# Reading an antibody interface with the toxin Res

The target is the toxin Res from Pseudomonas putida.

Target sequence: MILWRISAYADLSGTGGLRVSGRWHQAGRPVVYAATSPPGAMLEVLVHLEIDPEDFPTTMRLLRIELPDTVSQAQLPALQPGWSAQPELTRTLGNRFLDDCSALLLPVPSAIMPSTTNYLFNPRHPQAQSAKIQVEDFTPDSRLF

Starting antibody Fv, numbered sequentially along each chain: VH: QVQLQESGPGLVKPSETLSLTCTVSGFSVSDSNLHWVRQAPGKGLEWLGVIFPGGYTFYNTPFTSRLTISVDTSKNQFSLKLSSVTAADTAVYYCARDDDGVLDHWGQGTLVTVSS VL: EIVLTQSPDFQSVTPKEKVTITCRASQSVDTSLHWYQQKPDQSPKLLIKHASTLQSGIPSRFSGSGSGTDFTLTINSLEAEDAATYYCQQSDAYPFTFGQGTKLEIK

Predicted starting complex, target first:
Amino acid sequence: MILWRISAYADLSGTGGLRVSGRWHQAGRPVVYAATSPPGAMLEVLVHLEIDPEDFPTTMRLLRIELPDTVSQAQLPALQPGWSAQPELTRTLGNRFLDDCSALLLPVPSAIMPSTTNYLFNPRHPQAQSAKIQVEDFTPDSRLF
Amino acid sequence: QVQLQESGPGLVKPSETLSLTCTVSGFSVSDSNLHWVRQAPGKGLEWLGVIFPGGYTFYNTPFTSRLTISVDTSKNQFSLKLSSVTAADTAVYYCARDDDGVLDHWGQGTLVTVSS
Amino acid sequence: EIVLTQSPDFQSVTPKEKVTITCRASQSVDTSLHWYQQKPDQSPKLLIKHASTLQSGIPSRFSGSGSGTDFTLTINSLEAEDAATYYCQQSDAYPFTFGQGTKLEIK
């Protein structure tokens, strides 16, 4: 299976998740947020950018993450409508996944795009060592900003 | 019975390195996020830095060039080194354990005075 | 970095009265906001975790509320032993930050 991430880091250590809370985790846990496509990864990055046009990065890194199809996956419980406005709920669920460390991946719905699945990747899980990364630098089209 | 205890010299000369050790019991230093916090006399609390399980560290911005936090798992200790100290570094230094972002256990604190 | 601004900086209070201390964050910290009490020559003591959860062993006259950017610590029926400095702390992002403190004194 192939997952995608745009990040300043060319690895799956999850150090960004250590420093800053996300929708599905509280700061202090290594975690990697990944998408199923390069456009999906780009969309997730764009909704968090708050920079002037002259400060736009000239180069970004696209990570292609290759995993065996046999890696373990956890499951979320059914979510009620309005879940995307409830960071307490989503953080509790993601924290439990990361702390239990019983699976490598947690499929999660995108809060940005309907009918879209993203993944939490747990760097502490033993199967994390099975991941193969390819890194591509690219210059994003300026019309995205 | 979670306990943390700071130890180290109470007096440090300007330009030298301040070095403190936190000895913990009731948990392993390899299983928790571990912090240093200081308080200058009559002032508020100032967060210095953290060491995570696996040894990754993050330091507060004013200290990134002078601060080192490290772990000794064999002694169940973690330590602080602050280089090139000045009188502004005079403070009570606390070690603390993090539980889900909460500093739930603190050492009793140790006063370090920077003076000639 | 996330700035926490407490109010008031200082308050002189009569025993048995209700005291309210506020903490305002420069950006949302959700419920990742915690309250500590510090008496002179002592280390900080956790009172309230995650905005509203009372720490085990803390008297029920202490309570916390809020989410996002605005938080409140309340002391119902102040006791003489509650004379201390109170700090809020956020854990939504590193660096962790503290409010500047609120000193309570007894009249």
């Amino acid at each position: 299976m192939i997952l995608w991430r745009i990040s300043a880091y060319a690895d799956l250590s999850g150090t960004g998740g250590l420093r800053v809370s996300g929708r599905w985790h509280q700061a202090g846990r290594p975690v990697v947020y990944a998408a199923t496509s390069p456009p999906g990864a780009m969309l997730e990055v764009l909704v968090h950018l708050e920079i002037d046009p002259e400060d736009f990065p000239t180069t970004m890194r696209l990570l292609r993450i290759e995993l065996p199809d046999t890696v373990s996956q956890a499951q979320l419980p059914a979510l009620q409508p309005g879940w995307s406005a409830q960071p307490e709920l989503t953080r509790t669920l993601g924290n439990r996944f990361l702390d239990d460390c019983s699976a490598l991946l947690l499929p999660v719905p995108s809060a940005i795009m309907p009918s879209t699945t993203n993944y939490l990747f747990n760097p502490r899980h033993p199967q994390a060592q099975s991941a193969k990364i390819q890194v591509e630098d690219f210059t994003p089209d300026s019309r995205l900003f | 019975q979670v306990q943390l205890q700071e130890s180290g010299p109470g007096l440090v000369k300007p330009s030298e390195t301040l070095s403190l050790t936190c000895t913990v019991s009731g948990f392993s230093v390899s299983d928790s996020n571990l912090h240093w916090v200081r308080q200058a006399p009559g002032k508020g609390l100032e967060w210095l830095g953290v060491i995570f399980p696996g040894g990754y560290t993050f330091y507060n911005t004013p200290f990134t060039s002078r601060l080192t936090i490290s772990v000794d798992t064999s002694k169940n200790q973690f330590s602080l080194k602050l280089s090139s100290v000045t009188a502004a570094d005079t403070a009570v230094y606390y070690c603390a354990r993090d539980d889900d972002g909460v500093l739930d256990h603190w050492g009793q604190g140790t006063l370090v005075t920077v003076s000639s | 970095e996330i700035v926490l601004t407490q109010s008031p900086d200082f308050q002189s209070v009569t025993p048995k009265e209700k005291v309210t201390i506020t903490c305002r964050a420069s950006q949302s910290v959700d419920t990742s906001l915690h309250w500590y009490q510090q008496k002179p020559d002592q280390s900080p003591k956790l009172l309230i975790k995650h905005a509203s959860t009372l720490q085990s062993g803390i008297p029920s006259r202490f309570s916390g509320s809020g989410s996002g950017t605005d938080f409140t610590l309340t002391i119902n029926s102040l006791e003489a032993e509650d004379a201390a400095t109170y700090y809020c702390q956020q854990s939504d992002a590193y660096p962790f930050t503290f409010g500047q403190g609120t000193k309570l004194e007894i009249k």

Every structure here, and every gain, loss or neutral effect, is a computational estimate rather than a measurement.

## The light loops and their heavy-chain neighbours

Trial 1. Gain, loss or no change from light D30N with light D92I?

Prediction: A large loss. In the starting design, both aspartates form salt bridges with target R91. The mutations remove both charges, which may be the cause, but the new complex is too uncertain for its contacts to be read. The starting design remains the template, the best design so far, on which each trial builds.

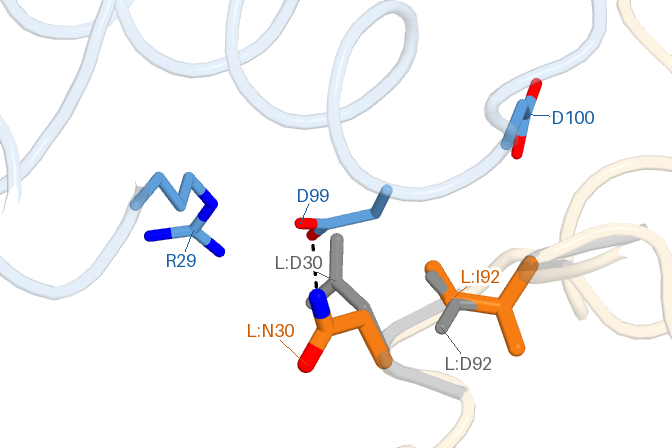
Light D92I and D30N near target R29, D99 and D100, with the earlier binder superimposed, old side chains gray, new ones orange and target residues blue. The close-ups each come from a single predicted structure, whose polar contacts are dashed; the text follows the consensus of the predictions, so the two can differ.

Trial 2. Does combining heavy F58Y, heavy V102I and light S91G weaken the interaction?

Prediction: Yes, it weakens it greatly. In the template, heavy F58 rests against target R19, light S91 grazes target S21, Q26 and A27, and heavy V102 has no stable contact. The mutant cannot be placed reliably, so contacts cannot single out a cause.

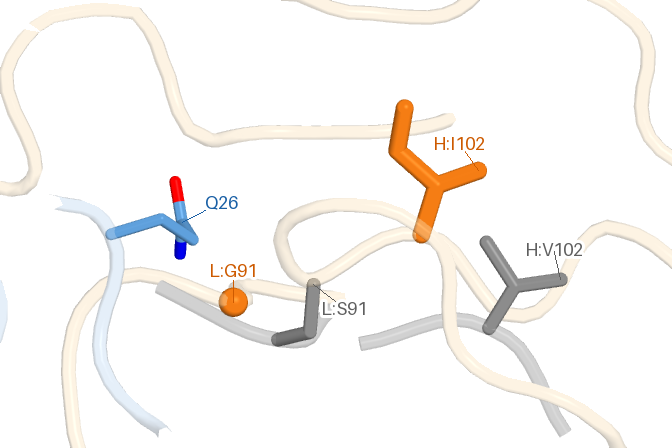
Light S91G and heavy V102I, shown with target Q26.

Trial 3. How would heavy N33R, heavy Y56E and light Y94Q change the interaction?

Prediction: They would weaken it slightly. Heavy R33 gains a hydrogen bond to the backbone of target G28 but brings positive charge close to target R29. Heavy E56 still touches target L18, yet loses the tyrosine's contact with target T15 and hydrogen bond to R19. Light Q94 trades contact with target A27 for a hydrogen bond to the L18 backbone. The new bonds may partly offset these costs, but the template is unchanged.

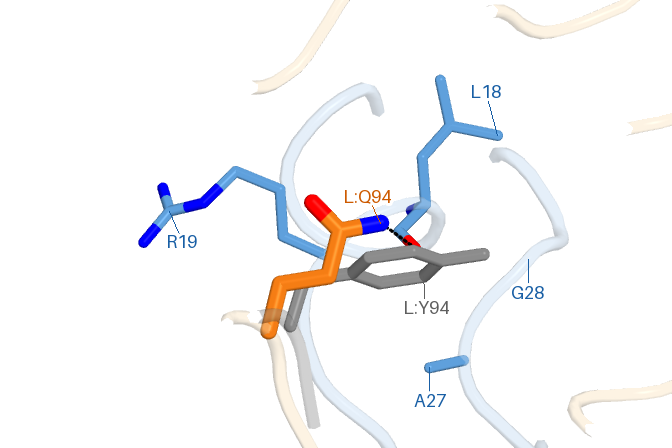
Light Y94Q among target L18, R19, A27 and G28.

## Light CDR-L1 and CDR-L3

Trial 4. Gain, loss or no change from light D92K?

Prediction: A loss. Lysine keeps the backbone hydrogen bonds to target S21, which need no particular side chain. However, it replaces the salt bridge to target R91 with a nearby positive charge, so repulsion is a likely cause.

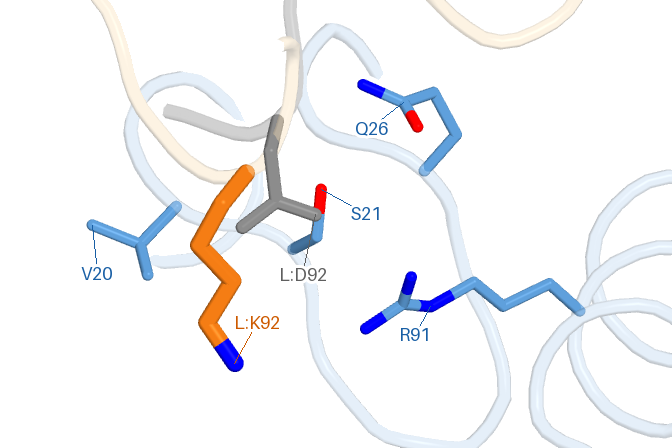
Light D92K beside target V20, S21, Q26 and R91.

Trial 5. Does light D92W weaken the interaction?

Prediction: No, the interaction tightens. Tryptophan also gives up the salt bridge and keeps the backbone bonds, but its broad, uncharged ring lies against target V20, S21 and G22. That packing seems to outweigh the lost charge, perhaps because light D30 is still available to target R91. Light W92 enters the template.

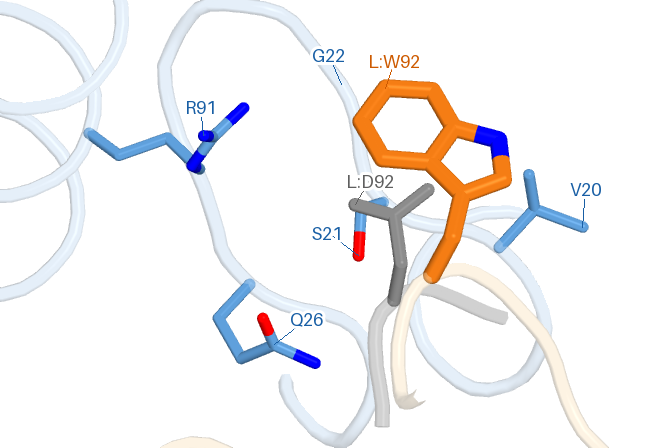
Light D92W beside target V20, S21, G22, Q26 and R91.

Trial 6. How would light D30L change the interaction?

Prediction: It would weaken it. Leucine preserves the contact with target P87 but cannot form the salt bridge to target R91. With tryptophan at light 92, the arginine has now lost both acidic partners, which probably explains the drop.

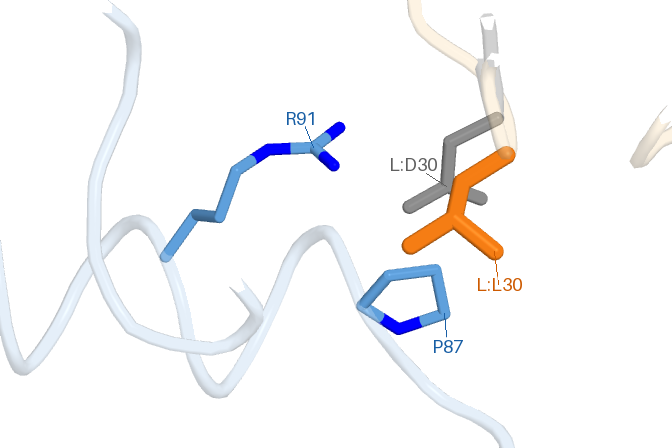
Light D30L next to target P87 and R91.

Trial 7. Gain, loss or no change from light A93E?

Prediction: Essentially no change. Glutamate keeps alanine's contact with target V20 and adds a salt bridge to target R19. Meanwhile, heavy Y56 and F58 lose their packing against target L18, and heavy F58 also leaves target R19. Gains and losses may cancel, and the template keeps alanine.

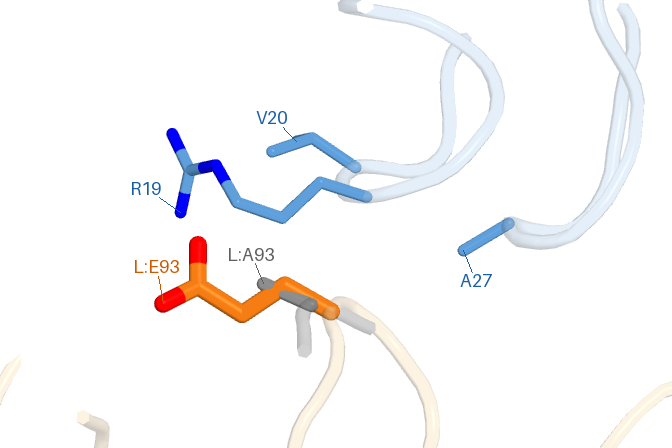
Light A93E with target R19, V20 and A27.

## Heavy CDR-H3 and the surrounding loops

Trial 8. Does heavy P53V with heavy D100N weaken the interaction?

Prediction: No, it strengthens it. Proline makes no lasting contact, whereas the valine backbone hydrogen-bonds to target R124. Heavy N100 exchanges a salt bridge with target R29 for hydrogen bonds to target R29 and N95. Elsewhere, heavy N33 gains a bond to the backbone of target G28. Either mutation could be responsible, and both join the template.

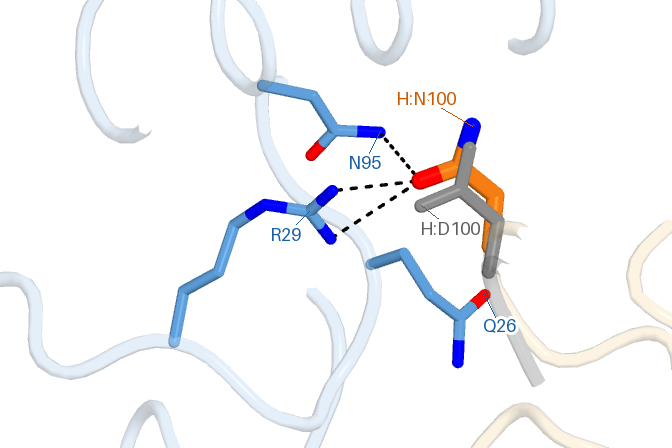
Heavy D100N with target Q26, R29 and N95.

Trial 9. How would heavy N100D, light T31S and light W92D change the interaction?

Prediction: They likely wouldn't change it. The aspartates restore salt bridges to target R29 and R91, and light S31 hydrogen-bonds to target E88, where threonine only brushes target P87 and R91. Against this, the tryptophan packing disappears and heavy D100 sits near the like charge of target D99. The effects appear to balance, so the template stands.

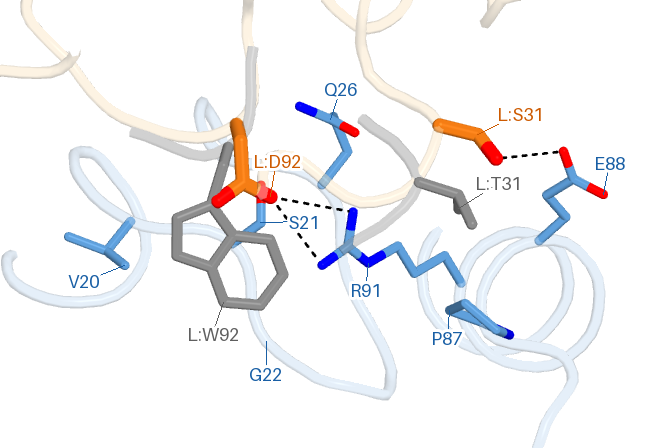
Light W92D and T31S with target residues including S21, G22, E88 and R91.

Trial 10. Gain, loss or no change from heavy N100Y, heavy G101L and light D30L?

Prediction: A large loss. The antibody docks differently. Heavy 100 leaves target R29 and N95 for target R96, D99 and D100, while heavy 101 shifts from target Q26 to C101. Light 30 loses its salt bridge to target R91. Bulk in CDR-H3 may not fit the original arrangement, although light D30L is already unfavorable alone in trial 6.

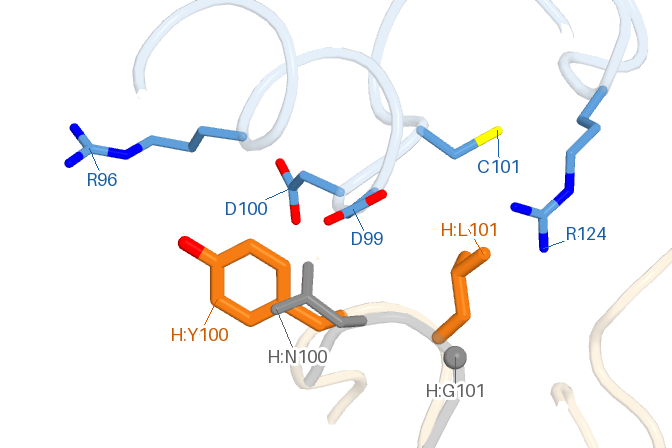
Heavy N100Y and G101L near target R96, D99, D100, C101 and R124, with the earlier binder superimposed.

Trial 11. Does combining heavy N100D, light D30S and light W92D weaken the interaction?

Prediction: No, it tightens slightly. Heavy D100 and light D92 regain their salt bridges, as in trial 9. This time light 30 gives up its own bridge and only skims target P87 and R91, while light S32 gains hydrogen bonds to target Q26 and R91. One aspartate near that arginine may be enough, though no trial tests light D30S alone. All three mutations enter the template.

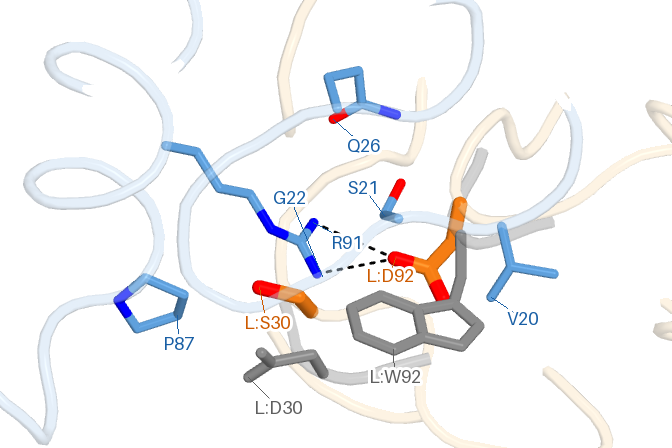
Light W92D and D30S with target residues including S21, Q26, P87 and R91.

## Light CDR-L1 and the helix around target E88

Trial 12. How would light T31Y change the interaction?

Prediction: It would strengthen it slightly. In this template, threonine packs only against target E88, whereas tyrosine spans target P87, E88 and R91. Those residues lie along one side of a helix, which plausibly suits a flat ring. Light Y31 is carried forward.

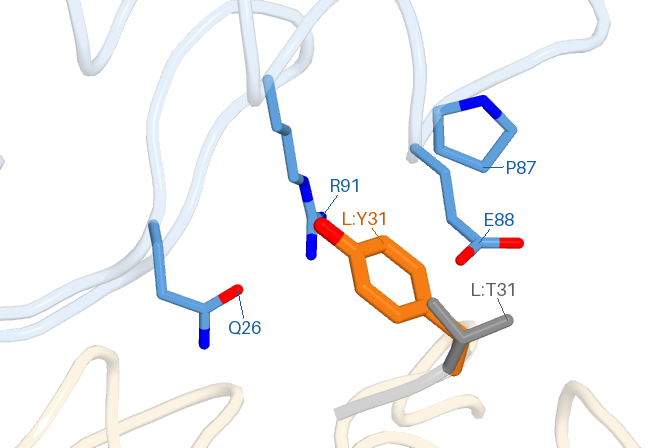
Light T31Y with target Q26, P87, E88 and R91.

Trial 13. Gain, loss or no change from light Y31S?

Prediction: A loss. Serine touches target E88 and hydrogen-bonds to it, but gives up the packing against target P87 and R91. Covering the helix appears to be worth more than this polar bond, and tyrosine stays.

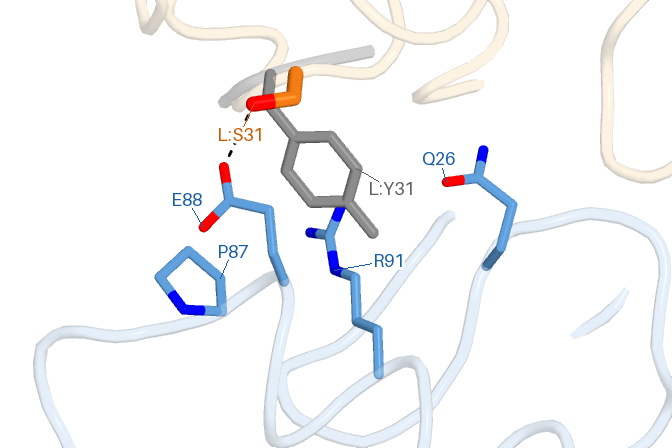
Light Y31S with target Q26, P87, E88 and R91.

Trial 14. Does light S30Y weaken the interaction?

Prediction: No, it is essentially unaffected. Tyrosine settles against target P87 and R91, which serine hardly reaches, and hydrogen-bonds to target E50. However, that glutamate now lies near light D92, and repulsion may cancel the benefit. The template keeps serine.

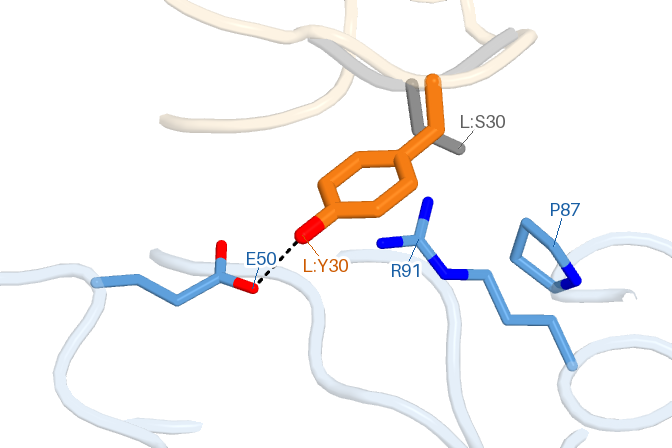
Light S30Y with target E50, P87 and R91.

## Heavy CDR-H2 and target L18 and R19

Trial 15. How would heavy F52T with heavy F58W change the interaction?

Prediction: The pair would weaken it greatly. In the template, heavy F52 covers target L18 and G28, and heavy F58 leans on target R19. Removing one ring and enlarging the other may spoil this fit, but the mutant has no dependable structure to confirm it. Neither mutation is kept.

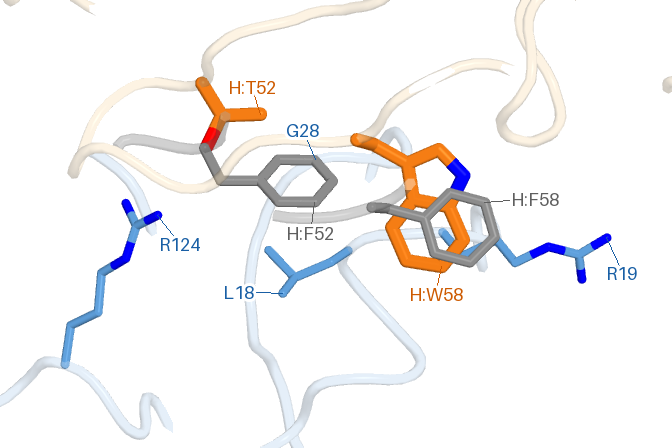
Heavy F52T and F58W with target L18, R19, G28 and R124.

## The whole interface

The best design is the template from trial 12, predicted to be far better than the start. It differs by heavy P53V, light D30S and light T31Y.

Final sequence: VH: QVQLQESGPGLVKPSETLSLTCTVSGFSVSDSNLHWVRQAPGKGLEWLGVIFVGGYTFYNTPFTSRLTISVDTSKNQFSLKLSSVTAADTAVYYCARDDDGVLDHWGQGTLVTVSS VL: EIVLTQSPDFQSVTPKEKVTITCRASQSVSYSLHWYQQKPDQSPKLLIKHASTLQSGIPSRFSGSGSGTDFTLTINSLEAEDAATYYCQQSDAYPFTFGQGTKLEIK

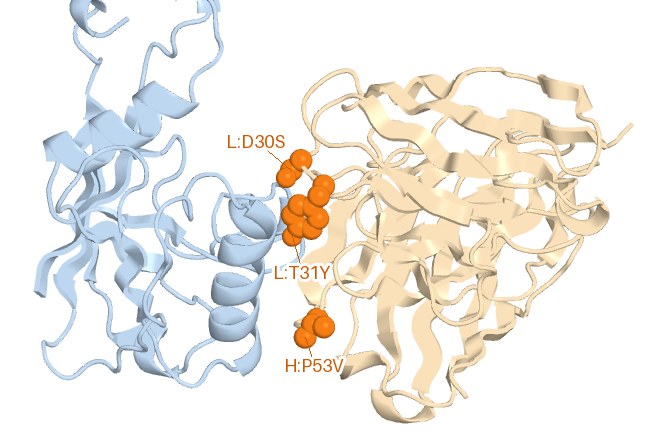
The final complex, with the target pale blue, the binder pale orange and side chains that differ from the start as orange spheres.

Along the target helix bearing P87, E88 and R91, the predictions favor tyrosine at light 31 and an aspartate at light 30 or 92. Tryptophan also suits light 92 when light D30 supplies the charge. Light 92 and light Y94 hold target S21 and R19 through backbone hydrogen bonds, while the small polar light S32 and S91 bond to target Q26.

On the heavy chain, the favored design keeps aromatic F52, Y56 and F58 over target T15, L18, R19 and G28. Heavy V53 reaches target R124, heavy N33 bonds to the backbone of target G28, and either aspartate or asparagine at heavy 100 engages target R29. These preferences are less certain, since all come from combined mutations.

The predictions argue against a positive charge at light 92, serine in place of light Y31, and leaving target R91 without an acidic partner. More tentatively, they discourage adding bulk at heavy 100 and 101 or reshaping heavy F52 and F58 together.